Scientist: What is the starting design, and how does it sit? The target is a bacterial DUF4911 domain-containing protein: MIFKLIDDNKKVKMVKKYYKLKRKDISIIQFIIEGYEGMATVTTTDPRAAIIQVSIIPDFLSEIKNVINDLKNKYQMEEINYPEKQQQV
The binder is a nanobody, numbered sequentially along its chain: QVQLVESGGGSVQAGGSLRLSCAASGNISSINTMGWFRQGPGKEREGVASIATRYGLTYYTDSVKGRFTISQDNAKNTIYLQMNSLKPEDTAMYFCAGAPRMVLITRGPSRWDYWGRGTQVTVSS

Modelled complex:
């Protein structure tokens, strides 16, 4: 087996989307989304405000958007703009 | 053991409707996703629609969105596929499938554990 260096341009750039939930729903929403193994990761960005980040593998963006759209029929989920942490405030 | 039995296939003219049923029996408490695949003549088996049975979450392949609806009746351990506005390209053997995991039809048929024997749908122009 010959080692070949992986081109850094082949690294997966995740798509990040942010949602405001009810605080009580964070765990179940994370469990459902991450239940589809290998598609997305959920991180709680602000537990007090119940803001989560969904980090999505680009190849599965349309699938995860569909899952989230269906979840919005059952849970309060509001997509929000949550800009990347600024280097200065 | 899980058994899946499809029904409701048949022949219909383009523009018509059919409703498929899939009844599950046996060790059904282990099923977390059910769905429909189809296989046309000379083609690979492809996913059509799925439902995460615990949460009622649905997923559709693009070619059937807006025309097909998957649903479930938990009291009967049955899922349905309502097929409206049928086209000749919908002609296929339709298979019910199940899995013990949350899985999408885009992951392909090898990710699904339980299979029915299929029901034929033929759409003529």
């Amino acid at each position: 087996m010959i080692f070949k260096l992986i081109d850094d341009n082949k690294k997966v750039k995740m798509v990040k989307k942010y949602y405001k939930l009810k605080r009580k729903d964070i765990s179940i929403i994370q469990f459902i989304i991450e239940g589809y193994e290998g598609m997305a990761t959920v991180t709680t960005t602000d537990p007090r405000a119940a803001i989560i980040q969904v980090s999505i593998i680009p190849d599965f963006l349309s699938e995860i958007k569909n899952v989230i759209n269906d979840l919005k029929n059952k849970y309060q989920m509001e997509e929000i703009n949550y800009p990347e942490k600024q280097q200065q405030v | 053991q899980v058994q899946l039995v499809e029904s409701g296939g048949g022949s219909v003219q383009a523009g018509g409707s059919l409703r498929l049923s899939c009844a599950a029996s046996g060790n059904i408490s282990s099923i977390n996703t059910m769905g429909w695949f189809r296989q046309g003549p000379g083609k690979e088996r492809e996913g059509v629609a799925s439902i995460a049975t615990r949460y009622g979450l649905t997923y559709y392949t693009d070619s059937v969105k807006g025309r097909f609806t998957i649903s479930q009746d938990n009291a009967k351990n049955t899922i349905y596929l309502q097929m409206n506005s049928l086209k000749p390209e919908d002609t296929a053997m339709y298979f019910c499938a199940g899995a013990p995991r949350m899985v999408l039809i885009t992951r392909g048929p090898s990710r699904w554990d339980y299979w029915g024997r299929g029901t034929q749908v033929t759409v003529s122009s």

Colleague: Every structure and outcome here is a computed prediction about the interface, and none is measured. In the binder's CDR2, Y55 rests on target I28, F31 and I32, and L57 on I32, D70, L71 and K74. The T58 backbone hydrogen-bonds to target D70, and Y59 lies against E63 and N66. In CDR3, M102 covers target G35 and Y36, L104 meets Y36, M39 and E63, T106 hydrogen-bonds to E63, and R107 touches M39 and F60.

Scientist: What happens with M102→Q and L104→A together?

Colleague: The design is far less likely to bind, by the model, and has no reliable pose. Both original side chains lie on target Y36. Making one polar and shortening the other probably weakens that hydrophobic cover, though their effects can't be separated.

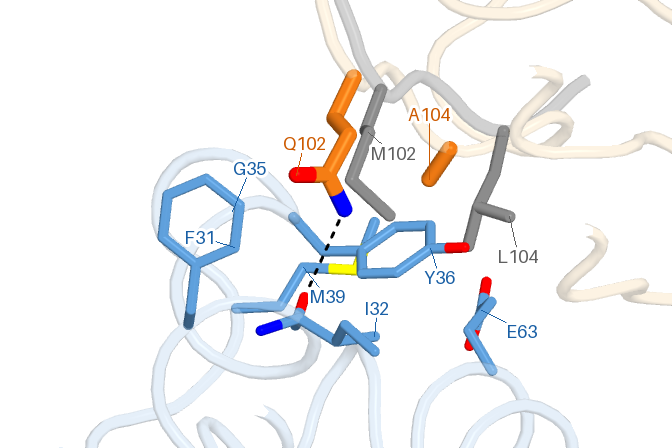
M102→Q and L104→A near target Y36 and M39, with old side chains gray, new ones orange and target residues blue. These views use one predicted model apiece and draw its polar contacts as dashes; the text counts only contacts that most of the models share.

Scientist: And G56→V, in CDR2?

Colleague: The predicted chance of binding is about the same. Glycine only grazes target D70 and K74, while valine makes a backbone hydrogen bond to K74. Elsewhere, binder R111 gains a salt bridge to target E37. These additions bring no clear benefit, so the starting design remains the current lead.

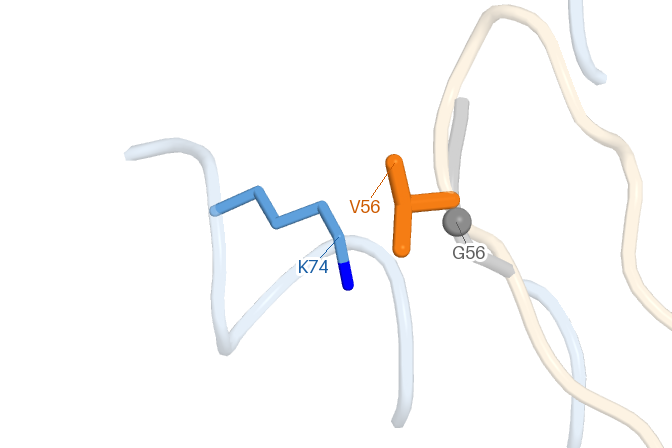
G56→V beside target K74.

Scientist: What does T106→R do?

Colleague: By the model, it makes binding less likely. Arginine might seem a natural partner for target E63, but the pose becomes uncertain. Threonine already hydrogen-bonds to that glutamate, and a much longer side chain may not fit the same spot.

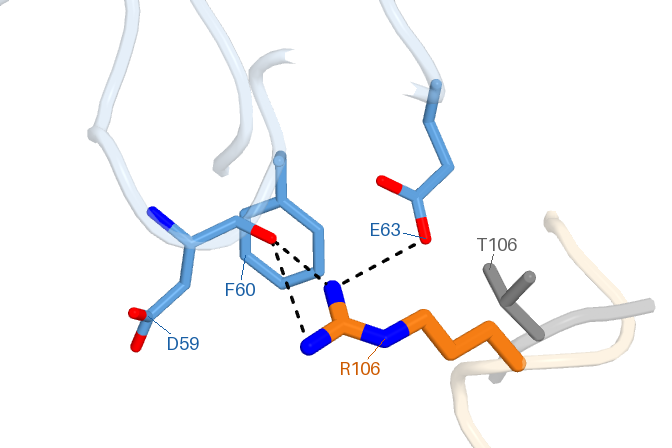
T106→R with target D59, F60 and E63.

Scientist: How about Y55→K with L57→Y?

Colleague: That pair is far less likely to bind, by the model, and no dependable placement emerges. A charge replaces the ring on target I28, F31 and I32, and a bulkier ring replaces the leucine against L71. Either could disrupt this hydrophobic patch.

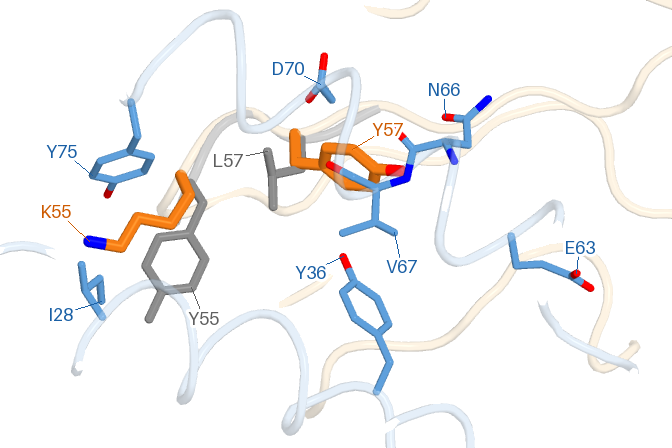
Y55→K and L57→Y laid onto the earlier design's pose, with target residues including I28, V67 and D70.

Scientist: What comes of T58→D?

Colleague: The modelled likelihood of binding hardly moves. The backbone hydrogen bond to target D70 survives, and binder framework residue K65 gains one to target N66. Aspartate also brings a negative charge close to D70, which may offset any gain. The current lead stays.

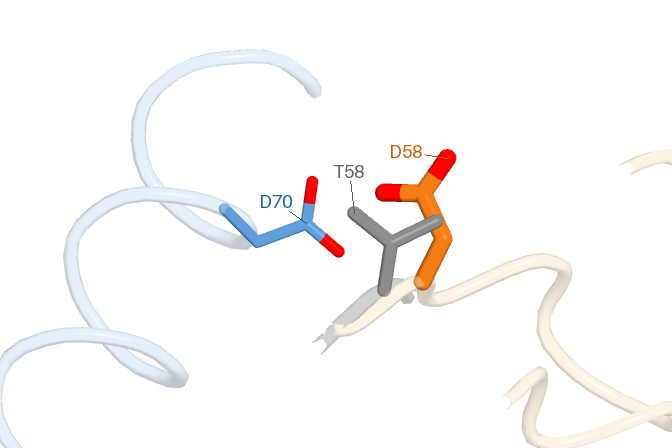
T58→D beside target D70.

Scientist: And L104→D?

Colleague: Binding becomes far less likely, by the model. Leucine fits against target Y36, M39 and E63, whereas the aspartate variant has no trustworthy pose. It presumably loses hydrophobic packing while setting one acid beside another.

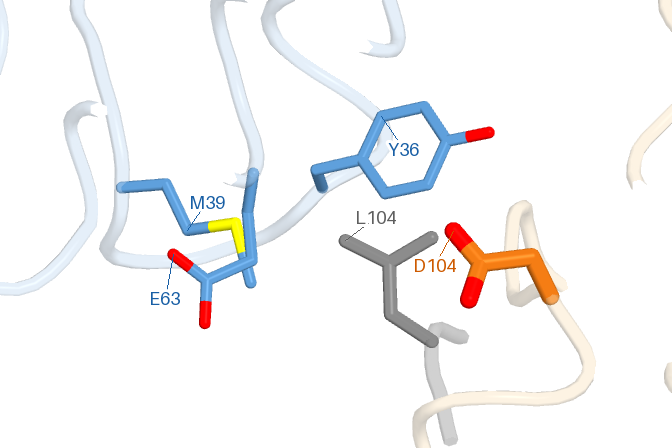
L104→D with target Y36, M39 and E63.

Scientist: What about Y55→F together with T58→N?

Colleague: This design is more likely to bind, by the model, and becomes the current lead. F55 keeps the contacts with target I28, F31 and I32, and N58 keeps the backbone bond to D70. Shedding a hydroxyl may suit that nonpolar patch, but the unchanged contacts don't explain the gain, and neither replacement can take the credit alone.

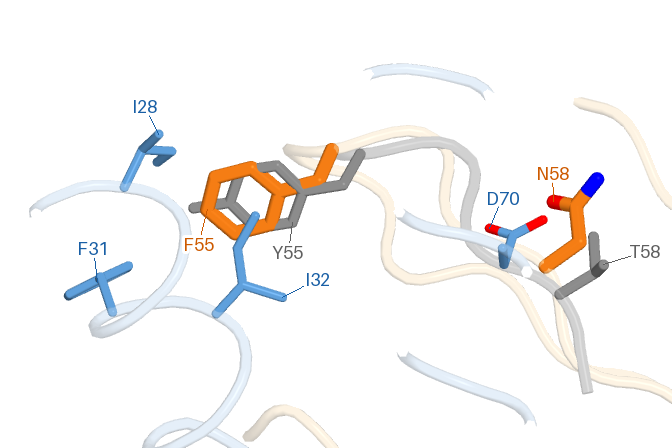
Y55→F and T58→N with target I28, F31, I32 and D70.

Scientist: On that design, how do M102→R and L104→F fare?

Colleague: The pair leaves it far less likely to bind, by the model, with no convincing pose. In the current lead, M102 reaches target I32, G35 and Y36, and L104 meets Y36, M39, E63 and V67. Added charge, added bulk or both could upset these mostly nonpolar contacts.

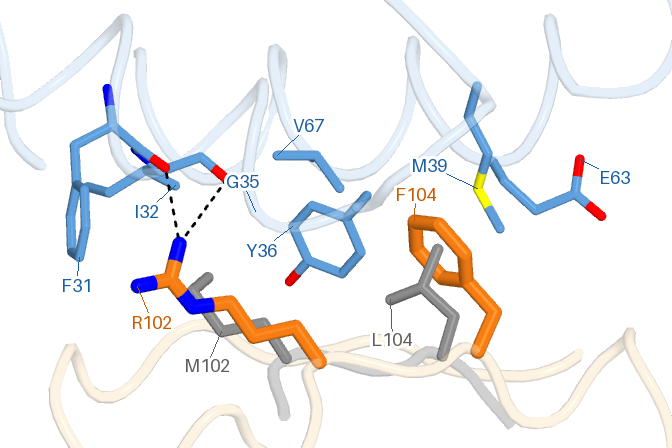
M102→R and L104→F with target residues including I32, Y36, M39 and V67.

Scientist: And A52→P with Y59→H?

Colleague: Predicted binding is far less likely, and the pose is unreliable. A52 only brushes target Y36, but proline could distort CDR2. Histidine offers a smaller ring than tyrosine to target E63 and N66. The trial doesn't show which matters more.

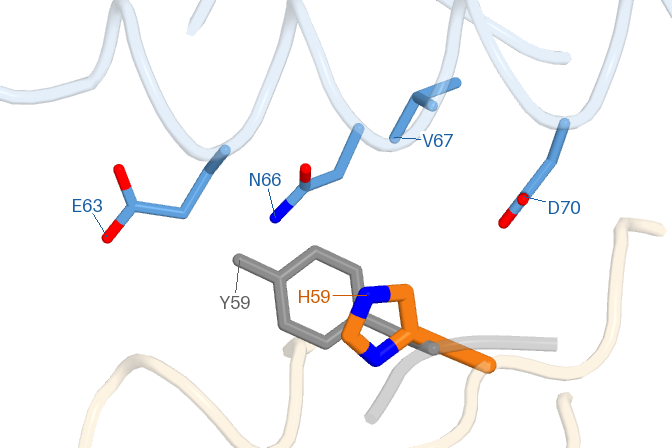
Y59→H with target E63, N66, V67 and D70.

Scientist: What if N58→T comes with Y59→T?

Colleague: The model makes that design less likely to bind, and can't place it with confidence. Threonine at 58 bonds to target D70 through its backbone in the starting design, so suspicion falls on losing the ring against E63 and N66. That is an inference, since Y59→T isn't tried alone.

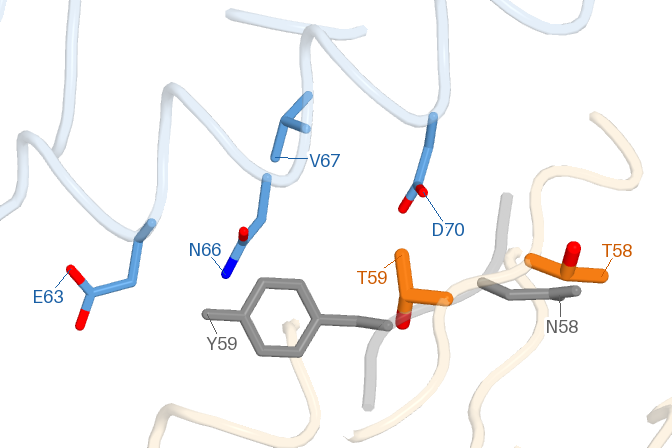
N58→T and Y59→T with target E63, N66, V67 and D70.

Scientist: What does L57→I do?

Colleague: It makes the design far more likely to bind, by the model, and joins F55 and N58 in the current lead. Leucine touches target I32, D70, L71 and K74. Isoleucine keeps only D70 and L71, while binder Y59 gains contact with target V67. Branching nearer the backbone may let CDR2 settle better against the helix, which would make fit more important than reach.

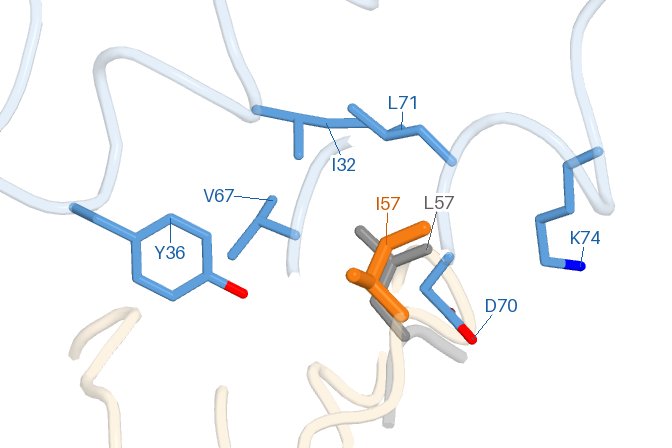
L57→I with target residues including I32, V67, D70, L71 and K74.

Scientist: How about N32→Q in CDR1, with N58→P?

Colleague: By the model, this variant is far less likely to bind. Neither side chain at binder position 32 has a lasting contact with the target. P58 rests on target D70 without the backbone hydrogen bond. Binder I57 picks up target K74, but T106 loses its bond to target E63, suggesting a shift that reaches CDR3.

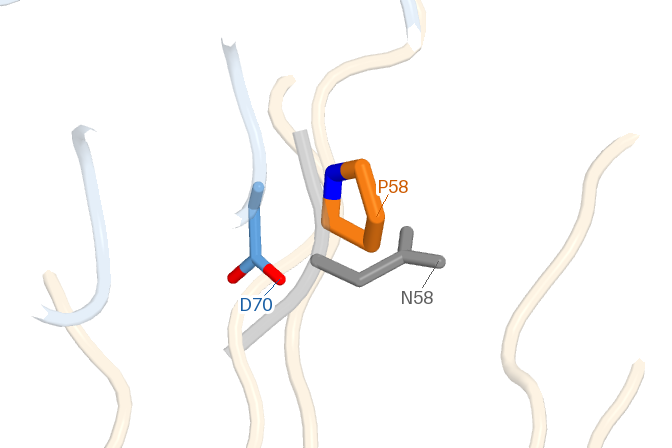
N58→P beside target D70.

Scientist: And M102→R by itself?

Colleague: That design is far less likely to bind, by the model. Arginine keeps the contacts with target I32, G35 and Y36, and even adds hydrogen bonds to the backbone of F31 and I32. The contacts alone don't account for the drop. Perhaps those bonds can't repay the cost of partly burying a charge.

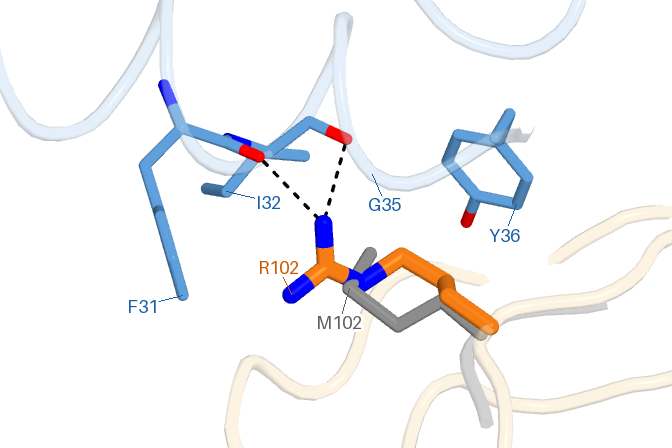
M102→R with target F31, I32, G35 and Y36.

Scientist: What happens with T106→D?

Colleague: The predicted chance of binding falls sharply. Aspartate still touches target E63, but trades threonine's hydrogen bond for a close approach of like charges. Since arginine also does worse here, the site seems to prefer a small, neutral hydrogen-bond donor.

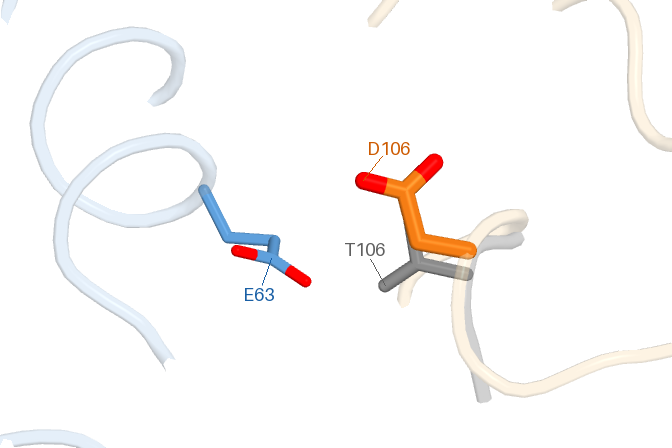
T106→D beside target E63.

Scientist: And L104→F alone?

Colleague: It is far less likely to bind, by the model. Phenylalanine meets the same target residues as leucine: Y36, M39, E63 and V67. However, binder I57 takes over from Y59 against target V67, and binder K65 loses the bond to target N66 that it makes in the current lead. The larger ring may push the rest of the interface out of position.

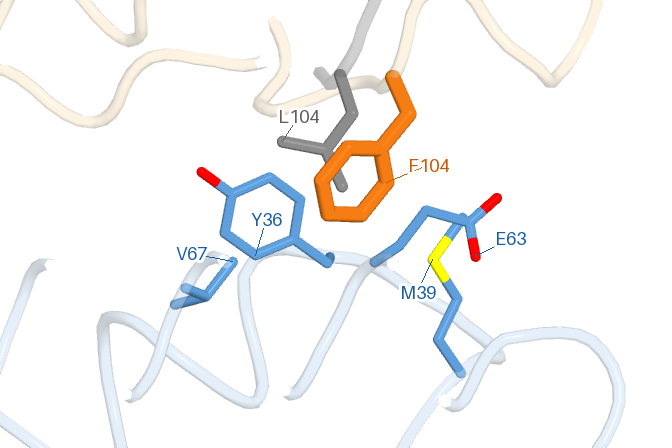
L104→F with target Y36, M39, E63 and V67.

Scientist: What does N58→P do without the CDR1 replacement?

Colleague: Binding is far less likely, by the model, so proline is enough to cause a large loss. Contact with target D70 remains, but the backbone hydrogen bond goes. Threonine, aspartate and asparagine can all make that bond, and proline's lack of a backbone NH is the probable difference.

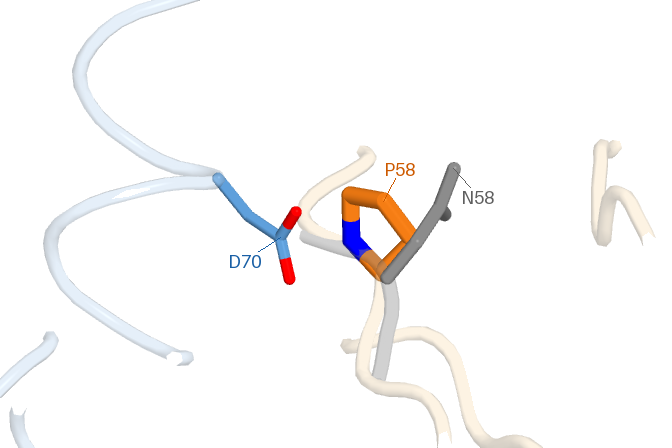
N58→P with target D70.

Scientist: Which design comes out best overall?

Colleague: The one carrying Y55→F, L57→I and T58→N. It is far more likely to bind than the start, by the model, although its predicted interface is only moderately confident. Its sequence is: QVQLVESGGGSVQAGGSLRLSCAASGNISSINTMGWFRQGPGKEREGVASIATRFGINYYTDSVKGRFTISQDNAKNTIYLQMNSLKPEDTAMYFCAGAPRMVLITRGPSRWDYWGRGTQVTVSS

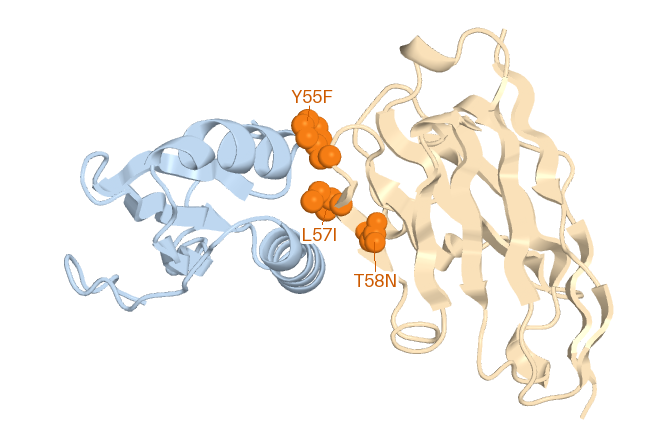
The whole final complex, with the target pale blue, the binder pale orange and side chains that differ from the start as orange spheres.

Scientist: So what does this target want from a binder?

Colleague: The predictions favor well-fitted hydrophobic side chains with a few neutral hydrogen bonds. In CDR2, that means an aromatic ring at 55 on target I28, F31 and I32, and isoleucine at 57 against D70 and L71. Position 58 needs a backbone able to bond to D70, and tyrosine at 59 covers E63, N66 and V67, though it is only ever replaced in pairs. In CDR3, they favor methionine at 102 and leucine at 104 around target Y36, with threonine at 106 bonding to E63. Binder K65 and R107 add contacts with target N66 and M39, but neither is varied.

They disfavor proline at 58, arginine at 102, an acid or a bulky ring at 104, and either charge at 106. Extra hydrogen bonds or salt bridges don't by themselves make predicted binding more likely.